# Side-chain substitutions in a nanobody against a HicB family protein

The target is a HicB family protein from Devosiaceae: MDSYLARFQPDGDGYLVTFPDIPEAITGGRTLSEALANAQDGLEVALLTYAGDGRPLPTPSPRPAEGGSFRRISVPAAIVAKLAFIDAFRASGMTQVALAAKLGKGETEVRRMLDPYHKTKLPTIEAGLRALGKRLVVRVEEAA

The starting nanobody, numbered sequentially along its chain, is: EVQLVESGGGLVQAGGSLRLSCVASGITLDDKVMAWYRQPPGNERDWVATIYRGHTKYADSVKGRFTVSRDNAKNTLYLQMNSLEPEDTATYYCWDSSNNIWGQGTLVTVSS

In silico complex, binder last:
């Protein structure tokens, strides 16, 4: 979930970017730098759309970094944490009312926490995960 | 203000064809990643097709029957739907992935 493979192919003077695990995602750019930025943005939007539609996130292909036409595109940690909270809530069977009561928050605030497009601060995500019996673990790895 | 307006939906017999249009205003479609999605009655929204420049991708369920295209001069995205089946009944939405903007939808009903 924290990164997905992206295939970069020449497209005229620029690049076409596709995601093997996210068939609907296509983007590109006129330079490699632009294509990388658009791949990052496109991945984020695609995953938020899955969450917004109530669809399970695509499973990333698990393999080592590859040379040639493939790169691994990271999902920002804030997006990963938010999506992990939404997934945990949906799997829990808990109602929004019950979560609001457990957190001591209004139902509107819980609805915002569960809205993929609303930016939720990390402490709030942690509190939500704790109420669902989950613990957020953060790891830092070498950049690819 | 950026808006996407779909049209061309309606009632059609199985085996028939329809062409949907999505007219954009407030943006140009030329370099945008654009897509069609559909929501069958009582079901989740499903991806149909994506277009970026001259590149297209399709859901397996519509490959060979549906064609997405773009007319930059008219700032319009199209979905040509052929060999329609009752399972294609849905509200069809146009989506600008770059700006995360959705149209209001156009209903397609395919009768058996």
């Amino acid at each position: 979930m924290d990164s997905y493979l992206a295939r970069f192919q020449p497209d005229g003077d620029g690049y076409l970017v596709t995601f093997p695990d996210i068939p609907e995602a296509i983007t590109g750019g006129r330079t490699l730098s632009e294509a990388l930025a658009n791949a990052q943005d496109g991945l984020e939007v695609a995953l938020l759309t899955y969450a917004g539609d109530g669809r399970p996130l695509p499973t990333p292909s698990p393999r080592p970094a590859e040379g040639g036409s493939f790169r691994r595109i990271s999902v920002p940690a804030a997006i990963v944490a938010k999506l992990a909270f939404i997934d945990a809530f949906r799997a829990s069977g808990m109602t929004q009312v019950a979560l609001a009561a457990k957190l001591g928050k209004g139902e509107t605030e819980v609805r915002r926490m569960l809205d993929p497009y609303h930016k939720t601060k990390l402490p709030t995500i942690e509190a939500g995960l704790r109420a669902l019996g989950k613990r957020l673990v953060v790891r830092v790895e070498e950049a690819a | 203000e950026v808006q996407l307006v779909e049209s061309g939906g309606g009632l059609v017999q199985a085996g028939g064809s329809l062409r949907l249009s999505c007219v954009a205003s407030g943006i140009t479609l030329d370099d945008k990643v654009m897509a069609w999605y559909r929501q069958p009655p009582g079901n989740e929204r499903d991806w149909v097709a994506t277009i970026y420049r001259g590149h297209t991708k399709y859901a397996d369920s519509v490959k060979g029957r549906f064609t997405v295209s773009r007319d930059n001069a008219k700032n319009t995205l199209y979905l040509q739907m052929n060999s329609l089946e009752p399972e294609d009944t849905a509200t069809y939405y146009c989506w600008d992935s770059s700006n995360n903007i959705w149209g209001q939808g156009t209903l397609v009903t395919v009768s058996s």

All structures and binding outcomes here are computed predictions, not measurements.

## Glutamate in place of Tyr52

In the nanobody's CDR2, Tyr52 lies against the target's strand residues Leu16, Ile26, Thr27 and Gly28. Substituting glutamate is computed to be strongly unfavorable, so the starting design remains the baseline, the best design so far. No reliable binding pose emerges, probably because a carboxylate is a poor match for this largely nonpolar patch.

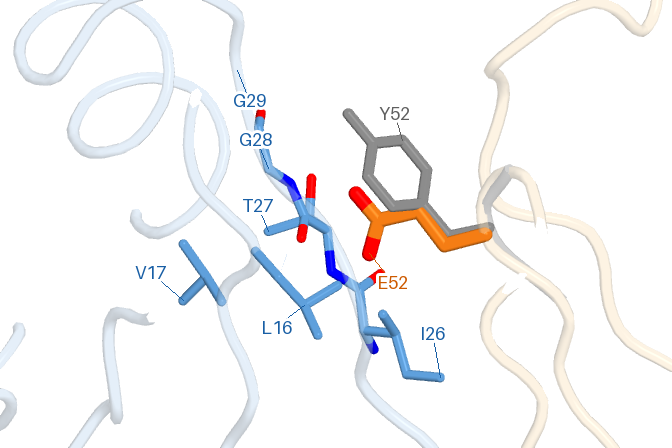
Glutamate in place of Tyr52, overlaid on the baseline pose near target Leu16 and Ile26, with the old side chain gray, the new one orange and target residues blue. In every panel, a dashed line is a polar contact in that particular model; a bond that most other predictions lack is treated as absent in the text.

## Aspartate in place of Arg53 and arginine in place of His55

Both CDR2 residues engage the target's Asp11, Arg53 through a salt bridge and His55 through a hydrogen bond. His55 also touches target Leu16. The double variant is predicted to bind far more weakly and has no dependable pose. Repulsion between the new aspartate and Asp11 is plausible, although this variant cannot separate the two substitutions.

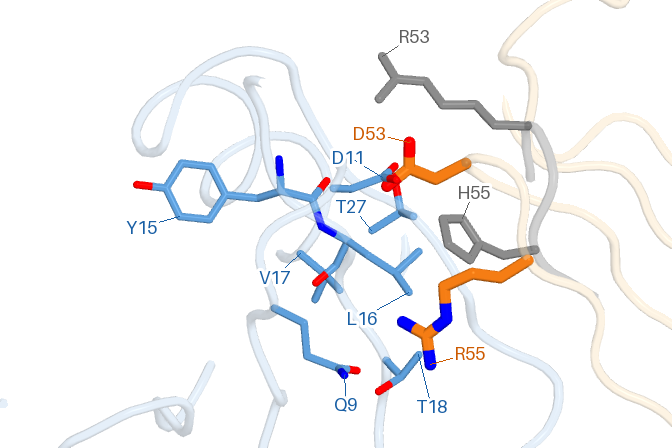
Aspartate at 53 and arginine at 55, overlaid on the baseline pose near target Asp11 and Leu16.

## Arginine in place of Tyr52

Arginine replaces the ring that covers target Leu16 and Ile26 through Gly28. Much weaker binding is predicted, again without a settled pose. Since both charges fare badly, the likely problem is the loss of a flat, nonpolar face.

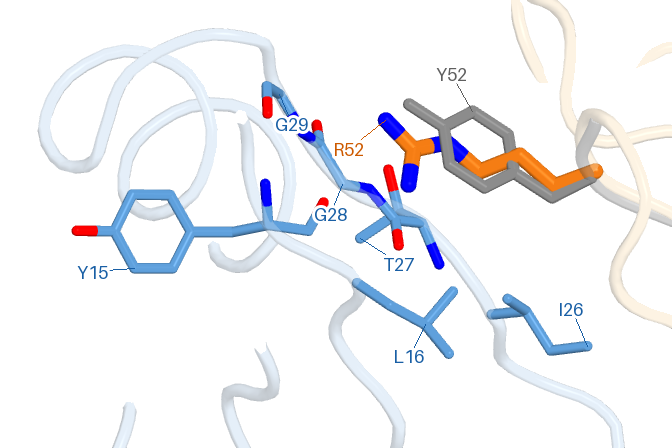
Arginine in place of Tyr52, overlaid on the baseline pose near target Leu16, Ile26 and Gly28.

## Arginine in place of Thr50

Thr50 of CDR2 hydrogen-bonds to the backbone of target Glu24 and rests against Ile26. The substitution is computed to be highly unfavorable, and the complex cannot be placed with confidence. Although an acidic residue is nearby, a long side chain may not fit this close to the target's backbone.

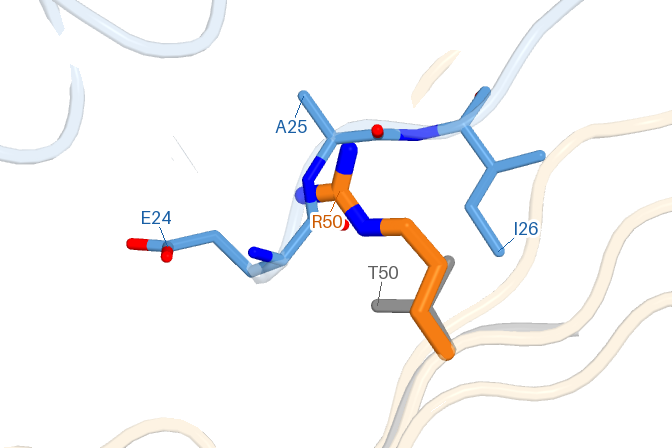
Arginine in place of Thr50, overlaid on the baseline pose beside target Glu24, Ala25 and Ile26.

## Aspartate in place of Asn100

Asn100 in CDR3 contacts Tyr117 in a target loop. With aspartate, the nanobody is predicted to bind more weakly. The new side chain only grazes target Val45 and Tyr117. Its shape is nearly unchanged, so the cost probably comes from placing a charge beside these uncharged residues.

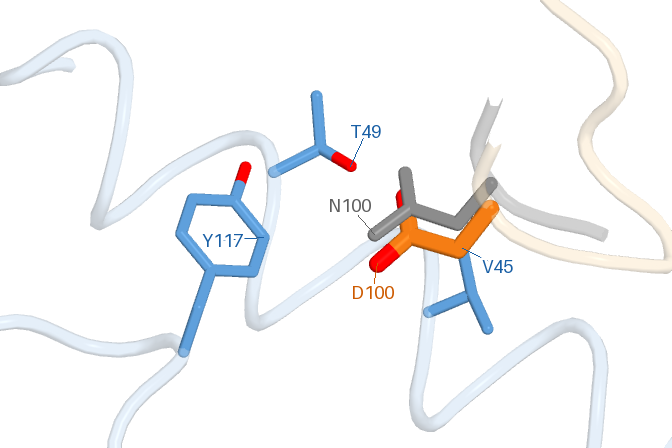
Aspartate in place of Asn100, with target Val45, Thr49 and Tyr117.

## Leucine in place of Thr50

Leucine replaces the threonine that meets the target's Glu24 backbone and Ile26. This variant is predicted to bind much more weakly and yields no credible pose. Leucine might seem a good partner for Ile26, but it is larger than threonine and has no hydroxyl. Either difference could matter.

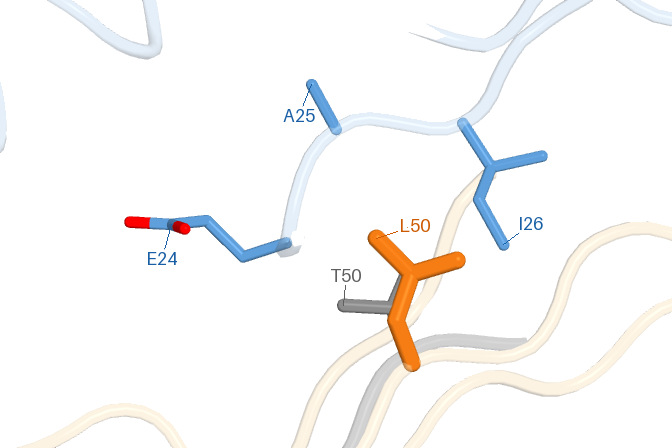
Leucine in place of Thr50, overlaid on the baseline pose beside target Glu24 and Ile26.

## Arginine in place of His55

Here only His55, which touches target Asp11 and Leu16, changes. The substitution is computed to be unfavorable. Arg55 forms a salt bridge with Asp11 and still reaches Leu16, so the contacts do not explain the loss. The penalty is milder than in the double variant, suggesting that aspartate at 53 adds harm of its own.

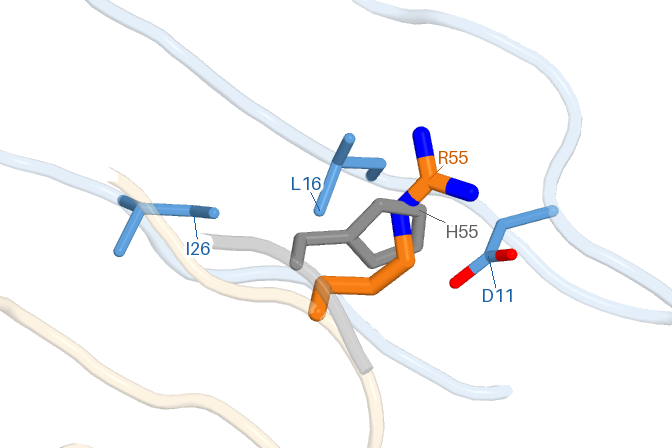
Arginine in place of His55, with target Asp11, Leu16 and Ile26.

## Leucine in place of Ser97

Ser97 of CDR3 makes only glancing contact with Val45 on a target helix. Leucine leaves predicted binding about the same and is not retained. It brushes target Gly42 and Val45, while the nanobody's Trp95 gains contact with Thr49 and its Asn100 with Val45. These additions apparently bring no net benefit.

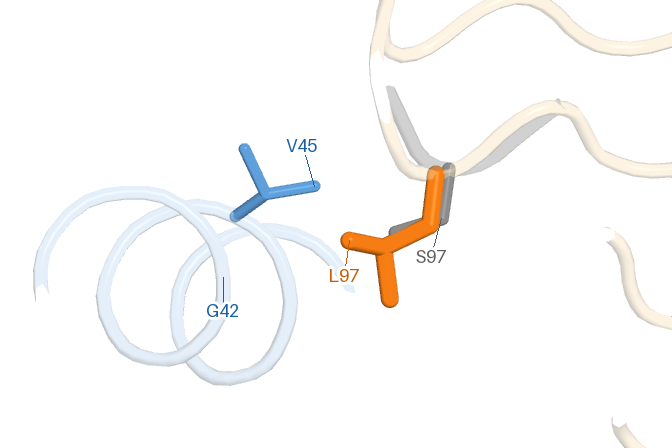
Leucine in place of Ser97, with target Gly42 and Val45.

## Phenylalanine in place of Tyr52

This substitution removes the hydroxyl from the ring lying over target Leu16 and Ile26 through Gly28. It is computed to be essentially neutral, and tyrosine stays. Phenylalanine covers the same residues, which points to the aromatic ring as the useful feature.

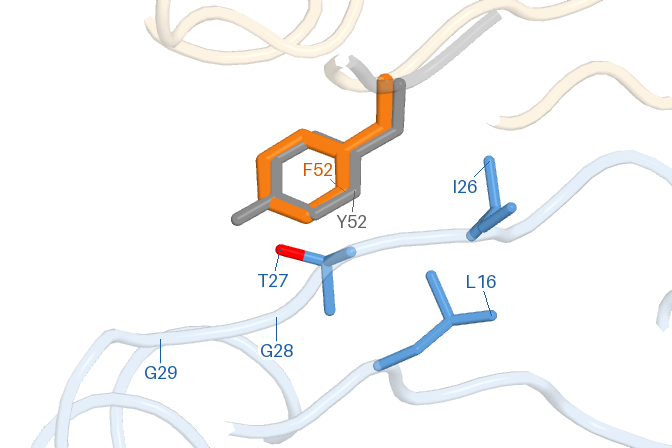
Phenylalanine in place of Tyr52, with target Leu16, Ile26, Thr27 and Gly28.

## Serine in place of Val33 and arginine in place of Asn99

Val33 in CDR1 sits against target Ile26 and Thr27, whereas Asn99 in CDR3 has no persistent target contact. The variant is predicted to bind more tightly, and both substitutions enter the baseline. Ser33 hydrogen-bonds to the backbone of Ile26, Arg99 finds no steady partner, and the nanobody's Asn100 now meets target Val45. A small hydroxyl group suits an exposed strand backbone, but neither substitution is tested alone, so the gain belongs to the pair.

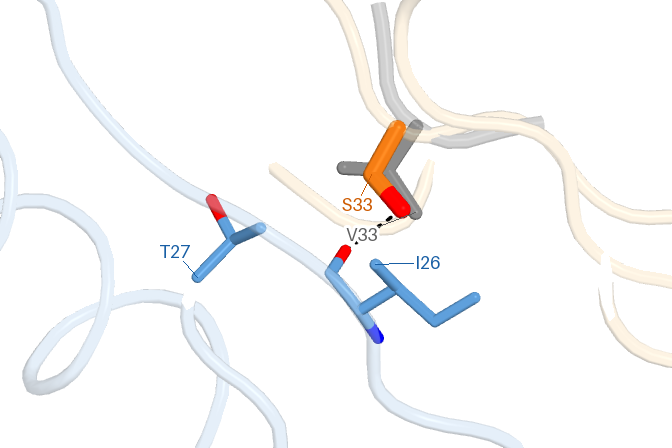
Serine in place of Val33, with target Ile26 and Thr27.

## Threonine in place of Tyr52

In the new baseline, Tyr52 keeps its earlier contacts and also hydrogen-bonds to the backbone of target Gly29. Threonine is computed to be very unfavorable, leaving the pose unresolved. It offers a hydroxyl but is presumably too short to cover the patch as a ring does.

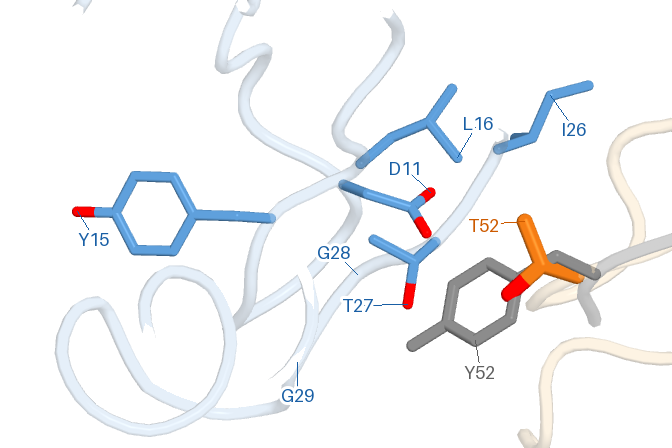
Threonine in place of Tyr52, overlaid on the baseline pose near target Leu16, Ile26 and Gly29.

## Isoleucine in place of Leu29 and serine in place of Asp30

Neither of these CDR1 residues contacts the target consistently. Predicted binding hardly changes, and the pair is not kept. The replacements also stay clear of the target, which probably explains their lack of effect.

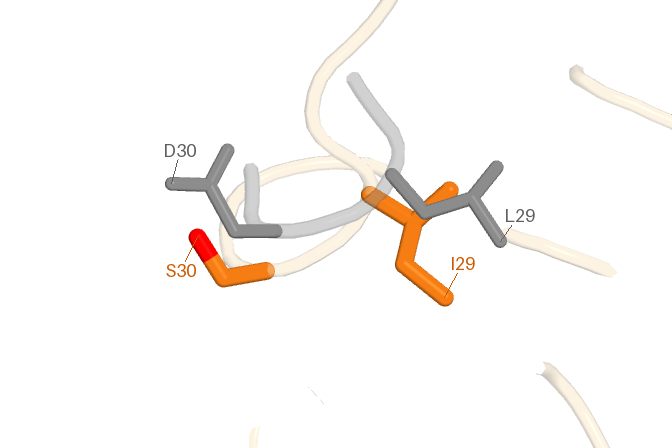
Isoleucine at 29 and serine at 30, with no target residue close enough to be drawn.

## Phenylalanine in place of Trp95

Trp95 of CDR3 leans on Val45 of the target helix. Phenylalanine is computed to be favorable and joins the baseline. It preserves the Val45 contact, so the contacts alone do not account for the gain. The smaller ring may simply fit more comfortably.

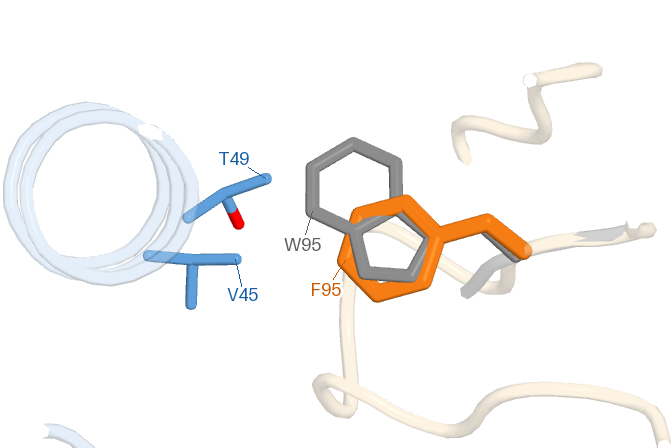
Phenylalanine in place of Trp95, with target Val45 and Thr49.

## Glycine in place of Asn100

Asn100 now touches both Val45 and Tyr117 of the target. The glycine variant is predicted to bind more tightly and becomes the baseline. Gly100 itself only skims these residues, but the nanobody's Phe95 gains contact with Tyr117, and its framework Trp102 hydrogen-bonds to that tyrosine. In CDR2, Lys57 regains a hydrogen bond to the backbone of target Pro23. Removing the side chain may let the aromatic neighbors close around Tyr117, whereas aspartate keeps the bulk and adds a charge.

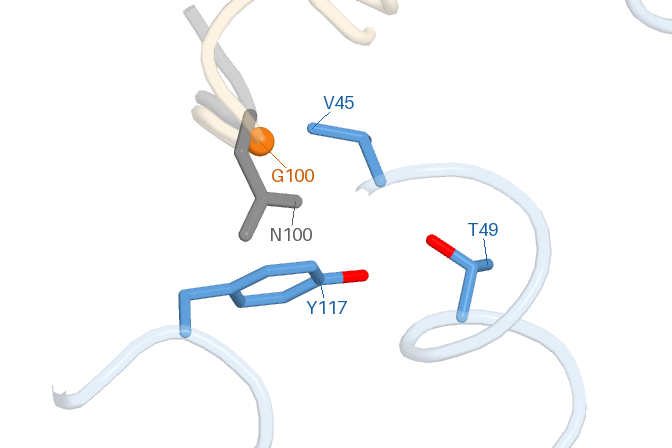
Glycine in place of Asn100, with target Val45, Thr49 and Tyr117.

## Tyrosine in place of His55

His55 still hydrogen-bonds to target Asp11 and touches Leu16. With tyrosine, predicted binding is about equal, so histidine remains. Tyr55 reproduces both interactions. A ring bearing a hydrogen-bond donor seems to suit this position better than flexible arginine does.

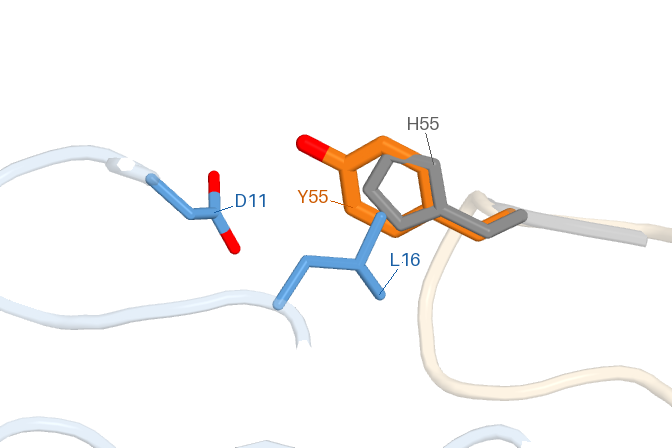
Tyrosine in place of His55, with target Asp11 and Leu16.

## Tyrosine in place of Thr50

Thr50 retains its bond to the target's Glu24 backbone and its contact with Ile26. Tyrosine is computed to be strongly unfavorable and is not adopted. It keeps the hydrogen bond and spreads over Glu24, Ala25 and Ile26, but other nanobody residues lose their partners: the Asp31 salt bridge to target Arg30 disappears, as do the Trp47 contact and Lys57 hydrogen bond with Pro23. The ring probably wedges the surfaces apart. Excess size would explain all three substitutions at this position.

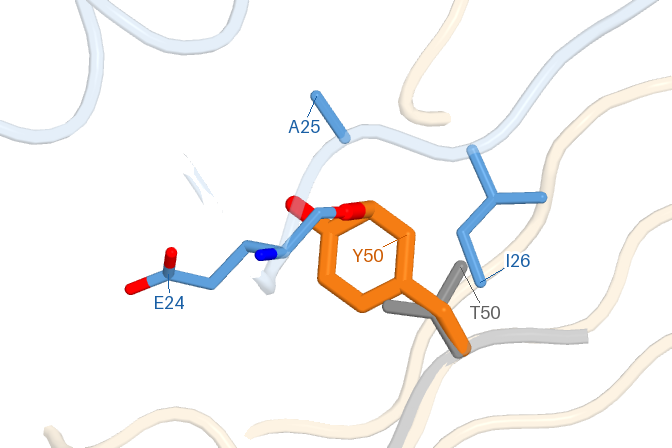
Tyrosine in place of Thr50, with target Glu24, Ala25 and Ile26.

## The resulting nanobody

The best design carries Ser33, Phe95, Arg99 and Gly100. It has a confidently modelled interface and is predicted to bind far more tightly than the starting nanobody.

Its sequence is: EVQLVESGGGLVQAGGSLRLSCVASGITLDDKSMAWYRQPPGNERDWVATIYRGHTKYADSVKGRFTVSRDNAKNTLYLQMNSLEPEDTATYYCFDSSRGIWGQGTLVTVSS

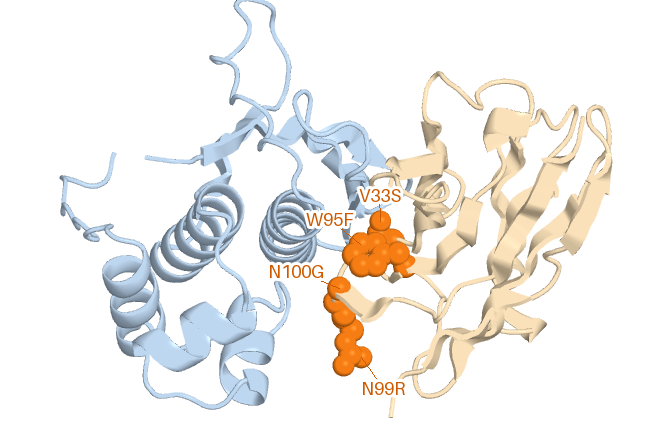
The final complex, with the target pale blue, the nanobody pale orange and the substituted side chains as orange spheres.

## What the predictions favor on this target

Along the target's strands, the predictions favor an aromatic ring at nanobody position 52, over Leu16 and Ile26 through Gly28, and a small threonine at 50, bonded to the Glu24 backbone. Ser33 bonds to the Ile26 backbone, though its benefit is seen only together with Arg99. Target Asp11 is well served by Arg53 and by histidine or tyrosine at 55.

Around target Val45 and Tyr117, the predictions prefer phenylalanine to tryptophan at 95 and glycine at 100, with Trp102 reaching Thr49 and Tyr117. The modelled interface also includes salt bridges from nanobody Asp31 to target Arg30 and from Arg45 to Asp53, along with Trp47 and Lys57 at the Pro23 loop, although none of these nanobody positions is varied.

The predictions argue against larger side chains at 50, charged or short ones at 52, arginine at 55, aspartate at 100 and probably aspartate at 53. An added salt bridge or a broader contact is no sure gain, particularly when neighboring residues lose their hold on the target.